An antibody Fv against a MarR family regulator

The antibody covers a patch of a MarR family transcriptional regulator from Vibrionaceae, where an exposed loop rich in leucine and proline lies among helices bearing charged side chains. Every gain, loss and tie described here is a computed estimate, as is every structure, and none has been measured.

The target sequence is: MISGTKIKTFTDNIMAFRELVHDEIHPMQMVAFLEVMSTLPLTVSANHLCERFGISQASASRHCRVLTDRAGPNRKGYDICCWVYEPSDHRTKYLELTEKGRDLVEILNKRFK

The starting antibody is: VH: EVQLVESGGGLIQPGGSLRLSCAASGLTLSKNYMHWVRQAPGKGLEWVSVLLNGVIEYYADSVKGRFTISRNNSKNTLYLQMNSLRAEDTAIYYCARLLDRYLDSWGQGTLVTVSS VL: DIQMTQSPSSVSASVGDRVTITCRASQGISKYLAWYQQKPGKAPQLLIYAASNLQSGVPPRFSGSGSGTDFTLTITSLQPEDFASYYCQQSYKYKPLTFGGGTKVEIK

Co-folded model of the target and the binder:
């Protein structure tokens, strides 16, 4: 038995990402952002997404880049996350929220109720 | 430079409610990850709650459903609303700031005593 | 939740002694472990982060080691001001922070 209210909430949440971020936002990019906003800092790397959600390293890396200000050499990203390097090891990098990302969290908070 | 000051502790009967406050200076709460940690008399440290990015709440199992973490950004103050208090909630309650992965700044704590 | 088992619960030692405190995690936490020192009547203070890095101002007689599940805090020459309780704490991703049960260090 599936609740009609739960279906509406799920649909509204997906549409919120499309409206607020980009109408072609990939589901894994939504998942990655939700992971960033709901975990402690210095947690979400491309490897983290691979291990937790079972996607390839190449796919994870590409989705992470799209969330930042630069999706590729000549492509802008959504700028809702940025790269932060491990303090004790400047090779490992993680996604953290930008100011735009924090603004998005506040808006989603109001909608996800 | 960072200063965290807890208040709102006191003596309360079981089943009662209290709201703790943690006033911050030298840091902006909306840009930091803030935790509540408690310590029962003569016992160790127990994590209680965190507020992530101002909106995502996590709680220890021992307090879920009874405690609520929140903040007021304009007052730069973190709160812990404690309802349905029990004797085992008796503790000094600290607020603390997570920097990177570790709690680098702590308040001096406020004592909550839950007793008949 | 990740359980942190800390031992011993207390130790009595003389000034100049080497004191070793251990902490074991119920699952691998890489090097994401901190040690805190708490003097009587005071709030805890961060002593060691990332298993082995000394916080600014911490004397070199303190050291930390370990990775994965087994971690050690060592005081190589105990001083009177080291009388305190010591706590380990994990901050591994996904999981709430958890503390070890603590070790009270008493100077004979």
């Amino acid at each position: 038995m599936i609740s009609g209210t739960k279906i509406k909430t799920f649909t509204d949440n997906i549409m919120a990402f499309r409206e607020l971020v980009h109408d072609e936002i990939h589901p894994m990019q939504m998942v990655a952002f939700l992971e960033v906003m709901s975990t402690l800092p210095l947690t979400v790397s491309a490897n983290h997404l691979c291990e937790r959600f079972g996607i390839s390293q190449a796919s994870a890396s590409r989705h992470c880049r799209v969330l930042t200000d630069r999706a590729g050499p000549n492509r802008k990203g959504y700028d809702i996350c940025c790269w932060v390097y491990e303090p004790s090891d400047h090779r490992t990098k993680y996604l953290e929220l930008t100011e735009k990302g924090r603004d998005l969290v506040e808006i989603l908070n109001k909608r996800f109720k | 430079e960072v200063q965290l000051v807890e208040s709102g502790g006191g003596l309360i009967q079981p089943g009662g409610s209290l709201r703790l406050s943690c006033a911050a200076s030298g840091l902006t709460l909306s840009k930091n990850y803030m935790h509540w940690v408690r310590q029962a008399p003569g016992k160790g440290l127990e994590w209680v709650s965190v507020l992530l990015n101002g909106v995502i709440e996590y709680y220890a199992d021992s307090v879920k459903g009874r405690f609520t973490i929140s903040r007021n950004n304009s007052k730069n103050t973190l709160y812990l609303q404690m309802n349905s208090l029990r004797a085992e909630d008796t503790a000094i309650y600290y607020c603390a700031r997570l920097l990177d992965r570790y709690l680098d700044s702590w308040g001096q704590g406020t004592l909550v005593t839950v007793s008949s | 939740d990740i359980q942190m088992t800390q031992s011993p619960s207390s130790v009595s030692a003389s000034v100049g002694d080497r004191v070793t405190i251990t902490c074991r995690a119920s699952q691998g936490i890489s090097k994401y472990l901190a040690w805190y020192q708490q003097k009587p009547g005071k709030a805890p203070q961060l002593l060691i982060y990332a298993a082995s890095n000394l916080q600014s101002g911490v004397p070199p007689r303190f050291s930390g080691s370990g990775s994965g599940t087994d971690f050690t805090l060592t005081i190589t020459s105990l001083q009177p001001e080291d009388f305190a309780s010591y706590y380990c704490q994990q901050s591994y991703k996904y999981k709430p922070l958890t503390f070890g049960g603590g070790t009270k260090v008493e100077i004979k």

Antibody residues carry H: for the heavy chain or L: for the light chain, and target residues have no prefix. Numbering runs sequentially along each chain. At the start, the heavy chain's CDR loops cover Met37 through Leu42 and reach toward Pro87 and Asn109, while CDR-L3 meets His48 and Glu51. This design is our first lead.

Is H:Tyr33Leu + H:Tyr58Pro + L:Tyr32His + L:Leu97Ile a stronger binder than the current lead? No, it is predicted to be far weaker. In the lead, H:Tyr33 rests against Pro41 and H:Tyr58 hydrogen bonds to the Ser38 backbone, while the light-chain residues only graze the target. Proline cannot make that bond and may distort CDR-H2, but the candidate has no reliable pose, and no single mutation can be blamed.

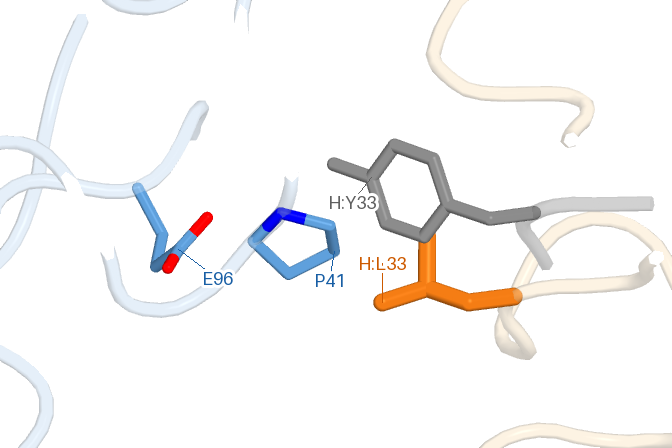
H:Tyr33Leu near Pro41 and Glu96, with the old side chain gray, the new one orange and target residues blue. Each close-up shows one of several predicted models, with close polar atoms joined by dashes; a bond that most other predictions lack is treated as absent in the text.

Does L:Lys95Tyr strengthen binding? Yes, the prediction is that it does. This CDR-L3 lysine hardly reaches Leu40, whereas tyrosine lies against it, and a broad ring plausibly covers an exposed leucine better than a flexible, charged chain. Nearby, L:Lys93 gains hydrogen bonds to the Leu40 backbone and His48, and H:Arg101 gains one to the Pro41 backbone, though its Glu86 salt bridge and some CDR-H2 packing are lost. This candidate becomes the lead.

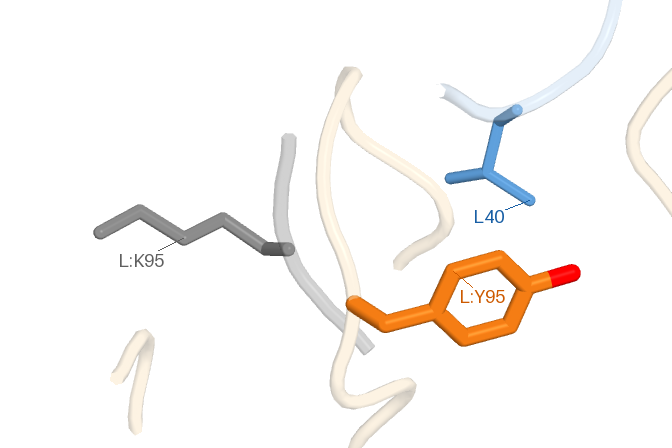
L:Lys95Tyr beside Leu40.

Would H:Asp100Arg be a gain or a loss? Neither, by the computed estimate. This CDR-H3 position trades contact with Leu42 for contact with Pro87. Both partners are nonpolar, which may be why reversing the charge matters so little. The lead keeps its aspartate.

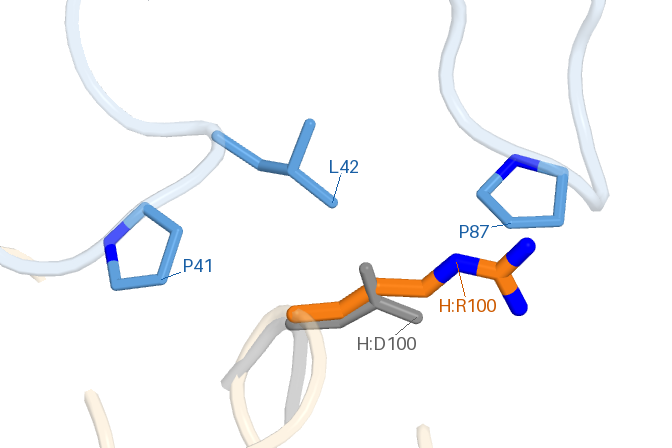
H:Asp100Arg with Pro41, Leu42 and Pro87.

If L:Ser91Gly were adopted, would it be worth keeping? Not especially; predicted binding hardly changes. Serine and glycine both just brush Leu40 from CDR-L3, so the hydroxyl appears to contribute little. Serine stays.

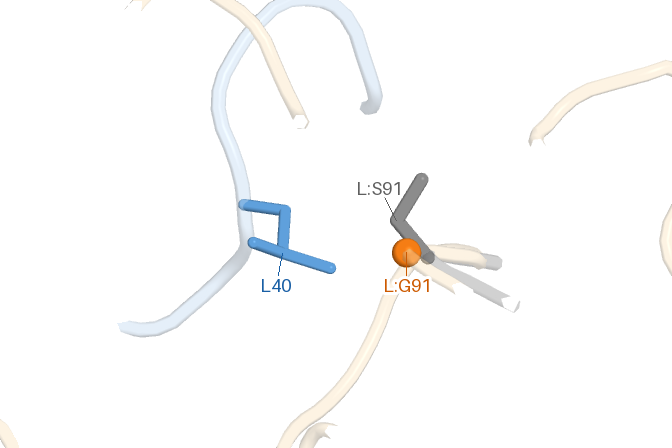
L:Ser91Gly near Leu40.

What is the likely effect of L:Leu97Val? A predicted gain in binding. Both side chains touch Leu40 from CDR-L3, and the only other difference is that H:Asn53 loses its hydrogen bond to the Met37 backbone. The shorter valine may fit more comfortably, but the contacts do not explain the gain. Valine is carried forward.

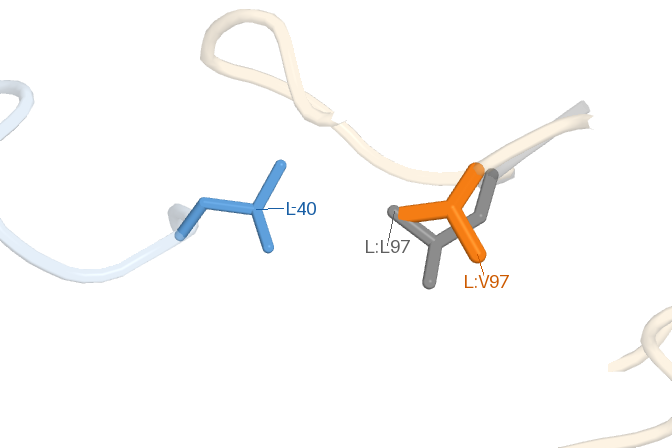
L:Leu97Val beside Leu40.

Will H:Val55Leu + H:Ile56Asp + L:Tyr32Phe + L:Ala50Leu let the antibody engage the target more strongly? No, far less strongly in the prediction. In the lead's CDR-H2, H:Val55 meets Val105 and Asn109 and H:Ile56 meets Met37, while the light-chain positions have little or no contact. Placing a charge against methionine could be costly, but with no dependable pose and several changes at once, that remains a guess.

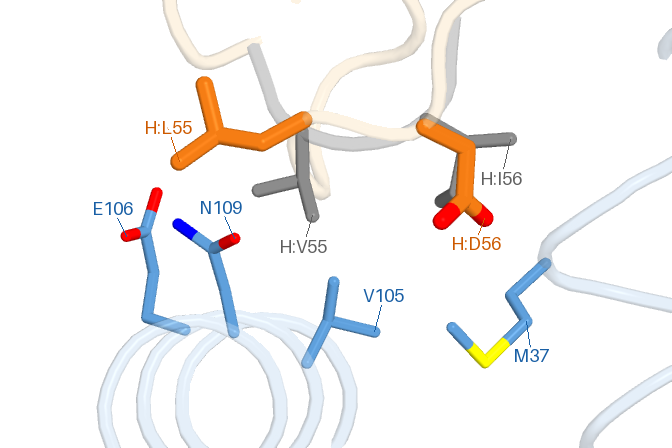
H:Val55Leu + H:Ile56Asp, laid onto the lead's pose, with Met37, Val105, Glu106 and Asn109.

Is H:Leu52Thr + H:Leu98Thr + L:Lys31Val + L:Val97Ile a stronger binder than the current lead? No, it is computed to be much weaker. The threonines lose the leucines' hold on Ser38 and on Leu40 and Pro41, probably because they are shorter and more polar. L:Val31 gives up the lysine's salt bridge to Glu86, while L:Ile97 still touches Leu40. H:Tyr33 also loses its contacts with Thr39 and Leu40. New CDR-H2 contacts farther out do not appear to compensate for this retreat from the central loop.

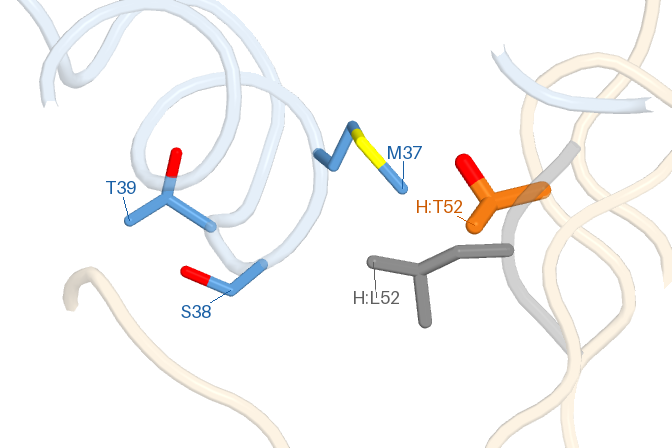
H:Leu52Thr with Met37, Ser38 and Thr39.

Does H:Ser30Lys + H:Asp100Asn + L:Tyr32Phe + L:Tyr94Ile strengthen binding? No, predicted binding falls sharply. In CDR-L3, L:Tyr94 hydrogen bonds to Glu35, His48 and Arg52 and lies against them and Thr39. Isoleucine has no polar group and merely skims Thr39 and Leu40, making it the leading suspect, though it is not tested alone. H:Lys30 gains salt bridges to Glu99 and Asp103 as H:Lys31 loses its own to Glu99. H:Asn100 keeps Leu42 and adds Pro87, and L:Phe32 stays peripheral.

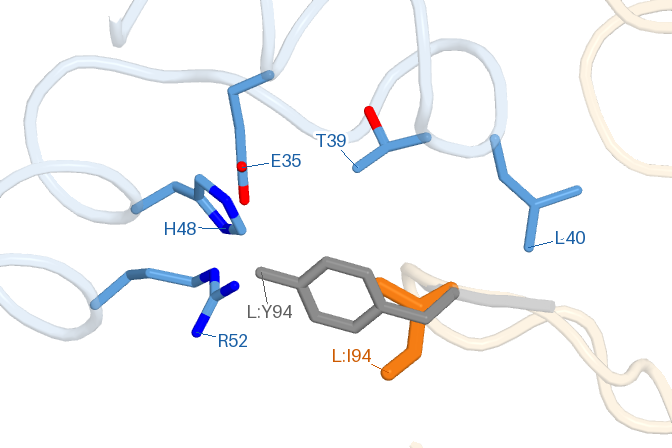
L:Tyr94Ile with Glu35, Thr39, Leu40, His48 and Arg52.

Would H:Ser30Trp + H:Lys31Asn + H:Tyr33Gln + L:Asn53Leu be a gain or a loss? Neither, as modelled. In CDR-H1, tryptophan gains contact with Arg102, while asparagine forfeits the Glu99 salt bridge. Glutamine preserves tyrosine's hydrogen bond to the Thr39 backbone and its contact with Pro41, but not with Leu40. L:Leu53 remains at the fringe near Ser88. These changes may cancel, or each may be small, and the lead stands.

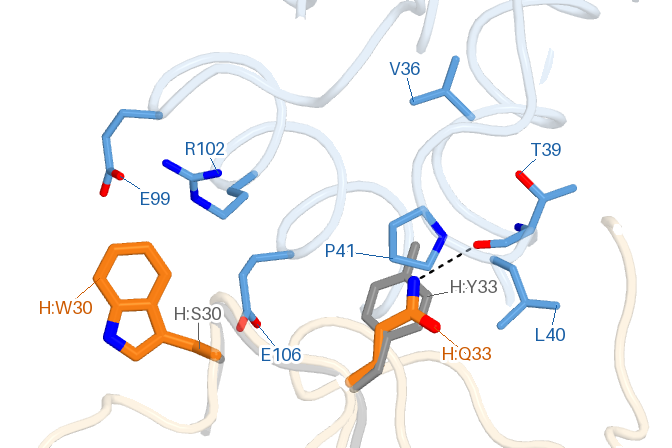
H:Tyr33Gln + H:Ser30Trp with target residues including Thr39, Pro41, Glu99 and Arg102.

If H:Asp100Tyr were adopted, would it be worth keeping? Not on its own; expected binding stays about the same. The ring reaches Pro87 as well as Leu42, while neighboring H:Arg101 exchanges its packing against Leu42 for a hydrogen bond to Thr43. Position 100 again looks tolerant, and the lead is unchanged.

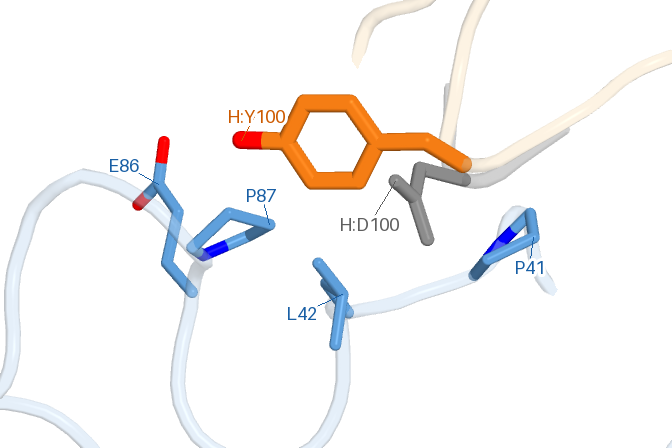
H:Asp100Tyr with Pro41, Leu42, Glu86 and Pro87.

What is the likely effect of H:Thr28Asn + H:Leu52Ile + H:Ile56Val + H:Asp100Tyr? Likely a gain, according to the prediction. H:Ile52 keeps the contact with Ser38, and H:Val56 now touches Ser38 as well as Met37. H:Tyr100 behaves as it does alone, and position 28 has no lasting contact before or after. Since the tyrosine alone is neutral, a better hydrophobic fit in CDR-H2 is a reasonable inference, though unproven. All four mutations enter the lead.

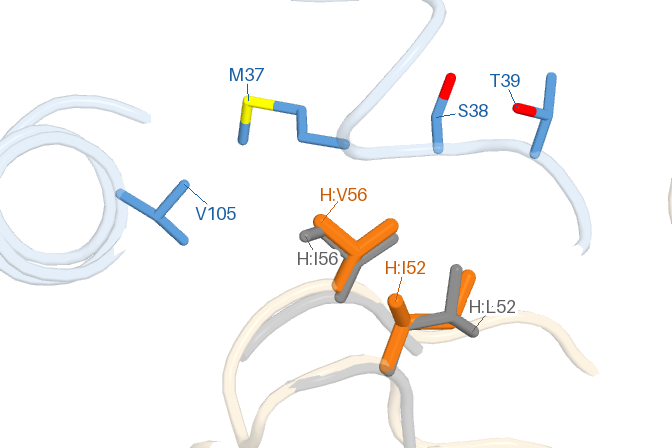
H:Leu52Ile + H:Ile56Val with Met37, Ser38, Thr39 and Val105.

Will L:Tyr95Lys let the antibody engage the target more strongly? No, it is predicted to bind less strongly. Restoring lysine leaves only a glancing contact with Leu40. Hydrogen bonds from H:Tyr33 to Thr39 and from H:Arg101 to Pro41 and Thr43 also go, although CDR-H2 picks up some contacts. The tyrosine is thus favored in two different backgrounds, and it stays.

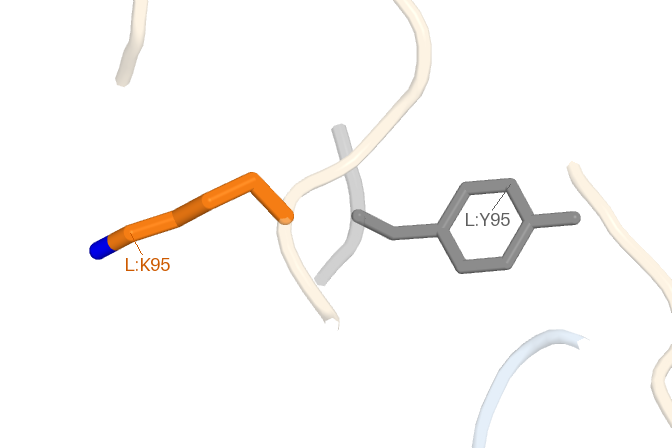
L:Tyr95Lys, with the lead laid onto the candidate's pose and no target residue close enough to draw.

Is H:Asn53Tyr + H:Tyr58Asn + H:Tyr100Leu + L:Gln55His a stronger binder than the current lead? No, the estimate is weaker. H:Tyr53 settles against the target's Leu97 and Arg102, which asparagine only grazes. However, H:Asn58 loses the hydrogen bond to the Ser38 backbone, presumably for lack of reach, and H:Leu100 gives up Leu42 and Pro87. H:Lys31 and H:Val56 shed contacts too, while light-chain position 55 stays out of contact. The cost cannot be assigned to one mutation.

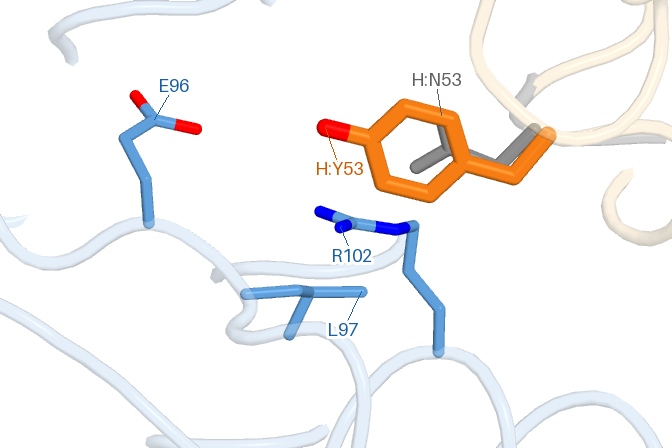
H:Asn53Tyr with the target's Glu96, Leu97 and Arg102.

Does H:Ser30Asn strengthen binding? No, computed binding stays about the same. One small polar residue replaces another at the edge of CDR-H1, and neither does more than brush Arg102 and Glu106. Serine is retained.

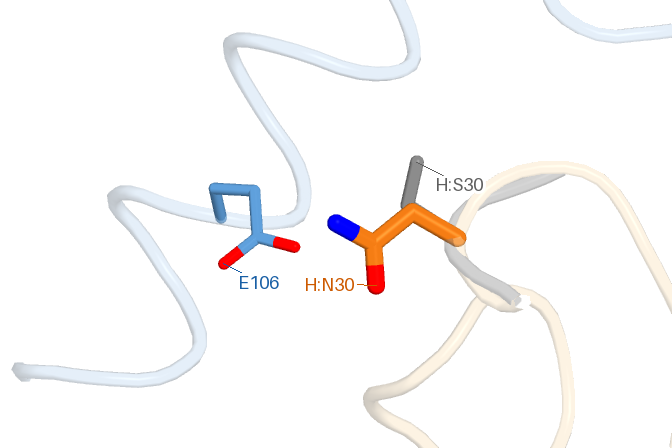
H:Ser30Asn near Glu106.

Would H:Tyr33Phe be a gain or a loss? Neither is predicted. Removing the hydroxyl removes the hydrogen bond to the Thr39 backbone, and the Leu40 contact goes too, but the ring remains against Pro41. The bond therefore seems dispensable, perhaps because it only replaces bonds to water. The lead keeps tyrosine.

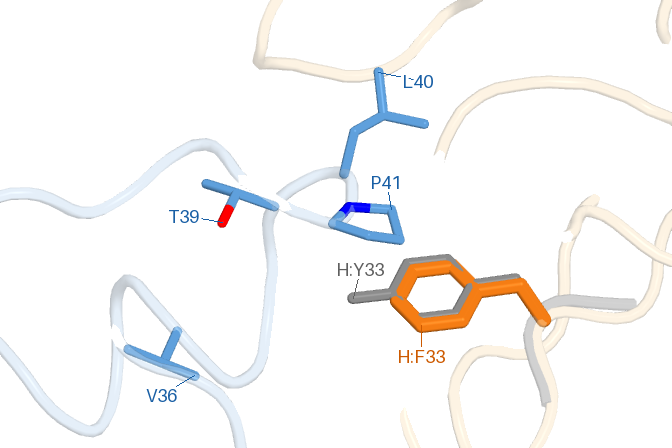
H:Tyr33Phe with Val36, Thr39, Leu40 and Pro41.

If H:Asn53Arg + H:Tyr100Trp + H:Arg101Tyr + L:Tyr95Trp were adopted, would it be worth keeping? No, predicted binding declines steeply. In the lead, H:Arg101 hydrogen bonds to Thr43 and the backbone of Pro41 and Leu42, a network tyrosine is unlikely to reproduce. The tryptophans might crowd the loop where tyrosines cover Leu40, Leu42 and Pro87, and arginine brings a charge near Arg102. No trustworthy pose emerges to test these ideas.

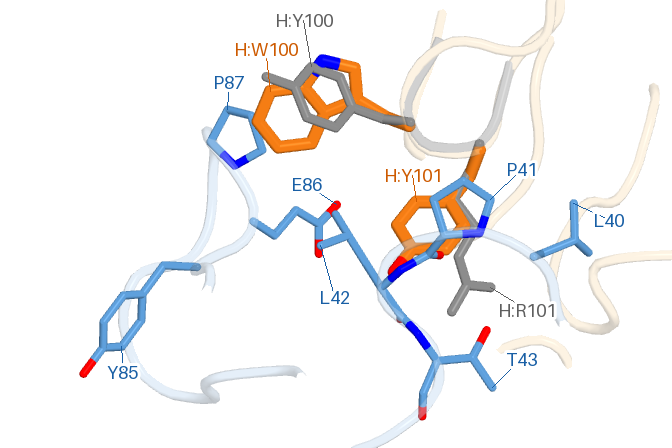
H:Tyr100Trp + H:Arg101Tyr, laid onto the lead's pose, with Leu40 through Thr43 and Tyr85 through Pro87.

What is the likely effect of H:Lys31Ser? No real change is expected. Serine still touches Arg102 but cannot form the salt bridge to Glu99, and L:Tyr94 loses its packing against Glu35. A salt bridge at the rim is probably well screened by water and worth little. Lysine stays.

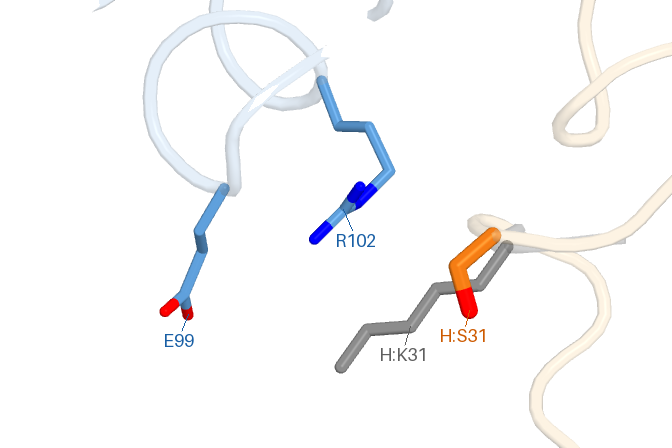
H:Lys31Ser with Glu99 and Arg102.

Will H:Ile52Glu + H:Val55Ile + L:Lys93His + L:Tyr94Met let the antibody engage the target more strongly? No, the modelled binding is far weaker. Glutamate replaces close packing against Ser38 with faint contacts along an uncharged stretch, and H:Ile55 trades Asn109 for Arg102. L:His93 keeps the backbone bond to Leu40 but loses the Glu51 salt bridge. L:Met94 touches Thr39 and Arg52 without any of tyrosine's hydrogen bonds, echoing the isoleucine candidate, though again other mutations may share the blame.

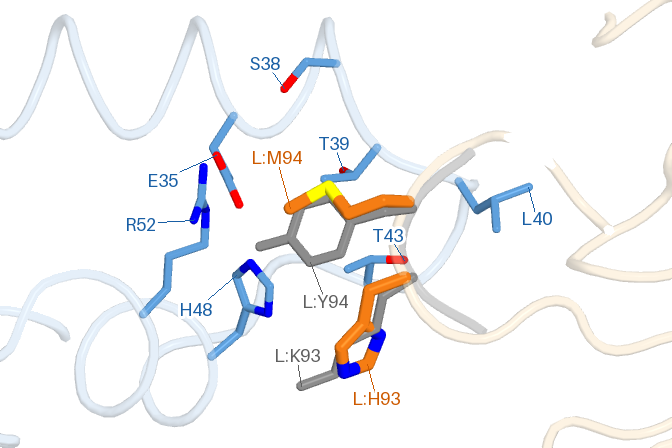
L:Tyr94Met + L:Lys93His with target residues including Glu35, Thr39, Leu40, His48 and Arg52.

The best design is therefore the lead carrying H:Thr28Asn + H:Leu52Ile + H:Ile56Val + H:Asp100Tyr + L:Lys95Tyr + L:Leu97Val. It is predicted to bind far better than the start, and its interface is modelled with confidence.

Its sequence is: VH: EVQLVESGGGLIQPGGSLRLSCAASGLNLSKNYMHWVRQAPGKGLEWVSVLINGVVEYYADSVKGRFTISRNNSKNTLYLQMNSLRAEDTAIYYCARLLYRYLDSWGQGTLVTVSS VL: DIQMTQSPSSVSASVGDRVTITCRASQGISKYLAWYQQKPGKAPQLLIYAASNLQSGVPPRFSGSGSGTDFTLTITSLQPEDFASYYCQQSYKYYPVTFGGGTKVEIK

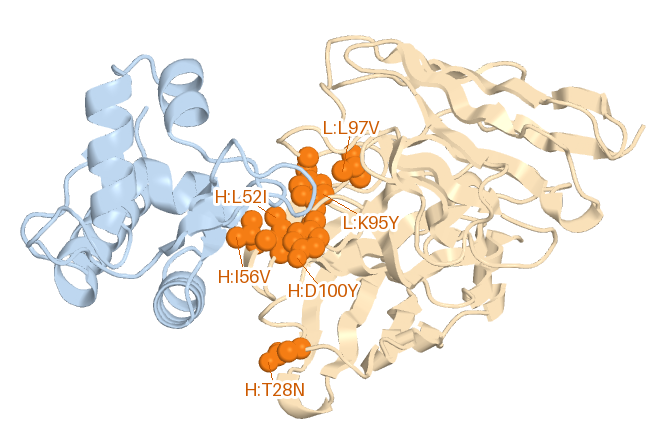
The final complex, with the target pale blue, the antibody pale orange and side chains that differ from the start as orange spheres.

What does this target want from a binder? Above all, the predictions favor nonpolar cover for Leu40 and Pro41. The clearest evidence is for tyrosine over lysine at L:95 and valine over leucine at L:97, with H:Leu98 and H:Tyr33 completing the cover. Along Met37, Ser38 and the Val105 helix, they favor compact hydrophobic residues at H:52, H:55 and H:56.

Around that core, the favored designs keep polar groups with the reach to meet specific partners: H:Arg101 for the loop backbone and Thr43, H:Tyr58 for the Ser38 backbone, L:Lys93 for Glu51, and L:Tyr94 for Glu35, His48 and Arg52. Framework H:Arg71 and L:Lys31 add salt bridges to Glu106 and Glu86. The case for these residues is less direct, since none is changed alone.

The predictions leave latitude at H:30, H:31, H:100 and L:91, and for phenylalanine at H:33. With the caution due to combined mutations, they argue against acids at H:52 or H:56, threonines in place of the hydrophobic residues at H:52 and H:98, and replacing H:Tyr58, H:Arg101 or L:Tyr94 with side chains that cannot make the same hydrogen bonds.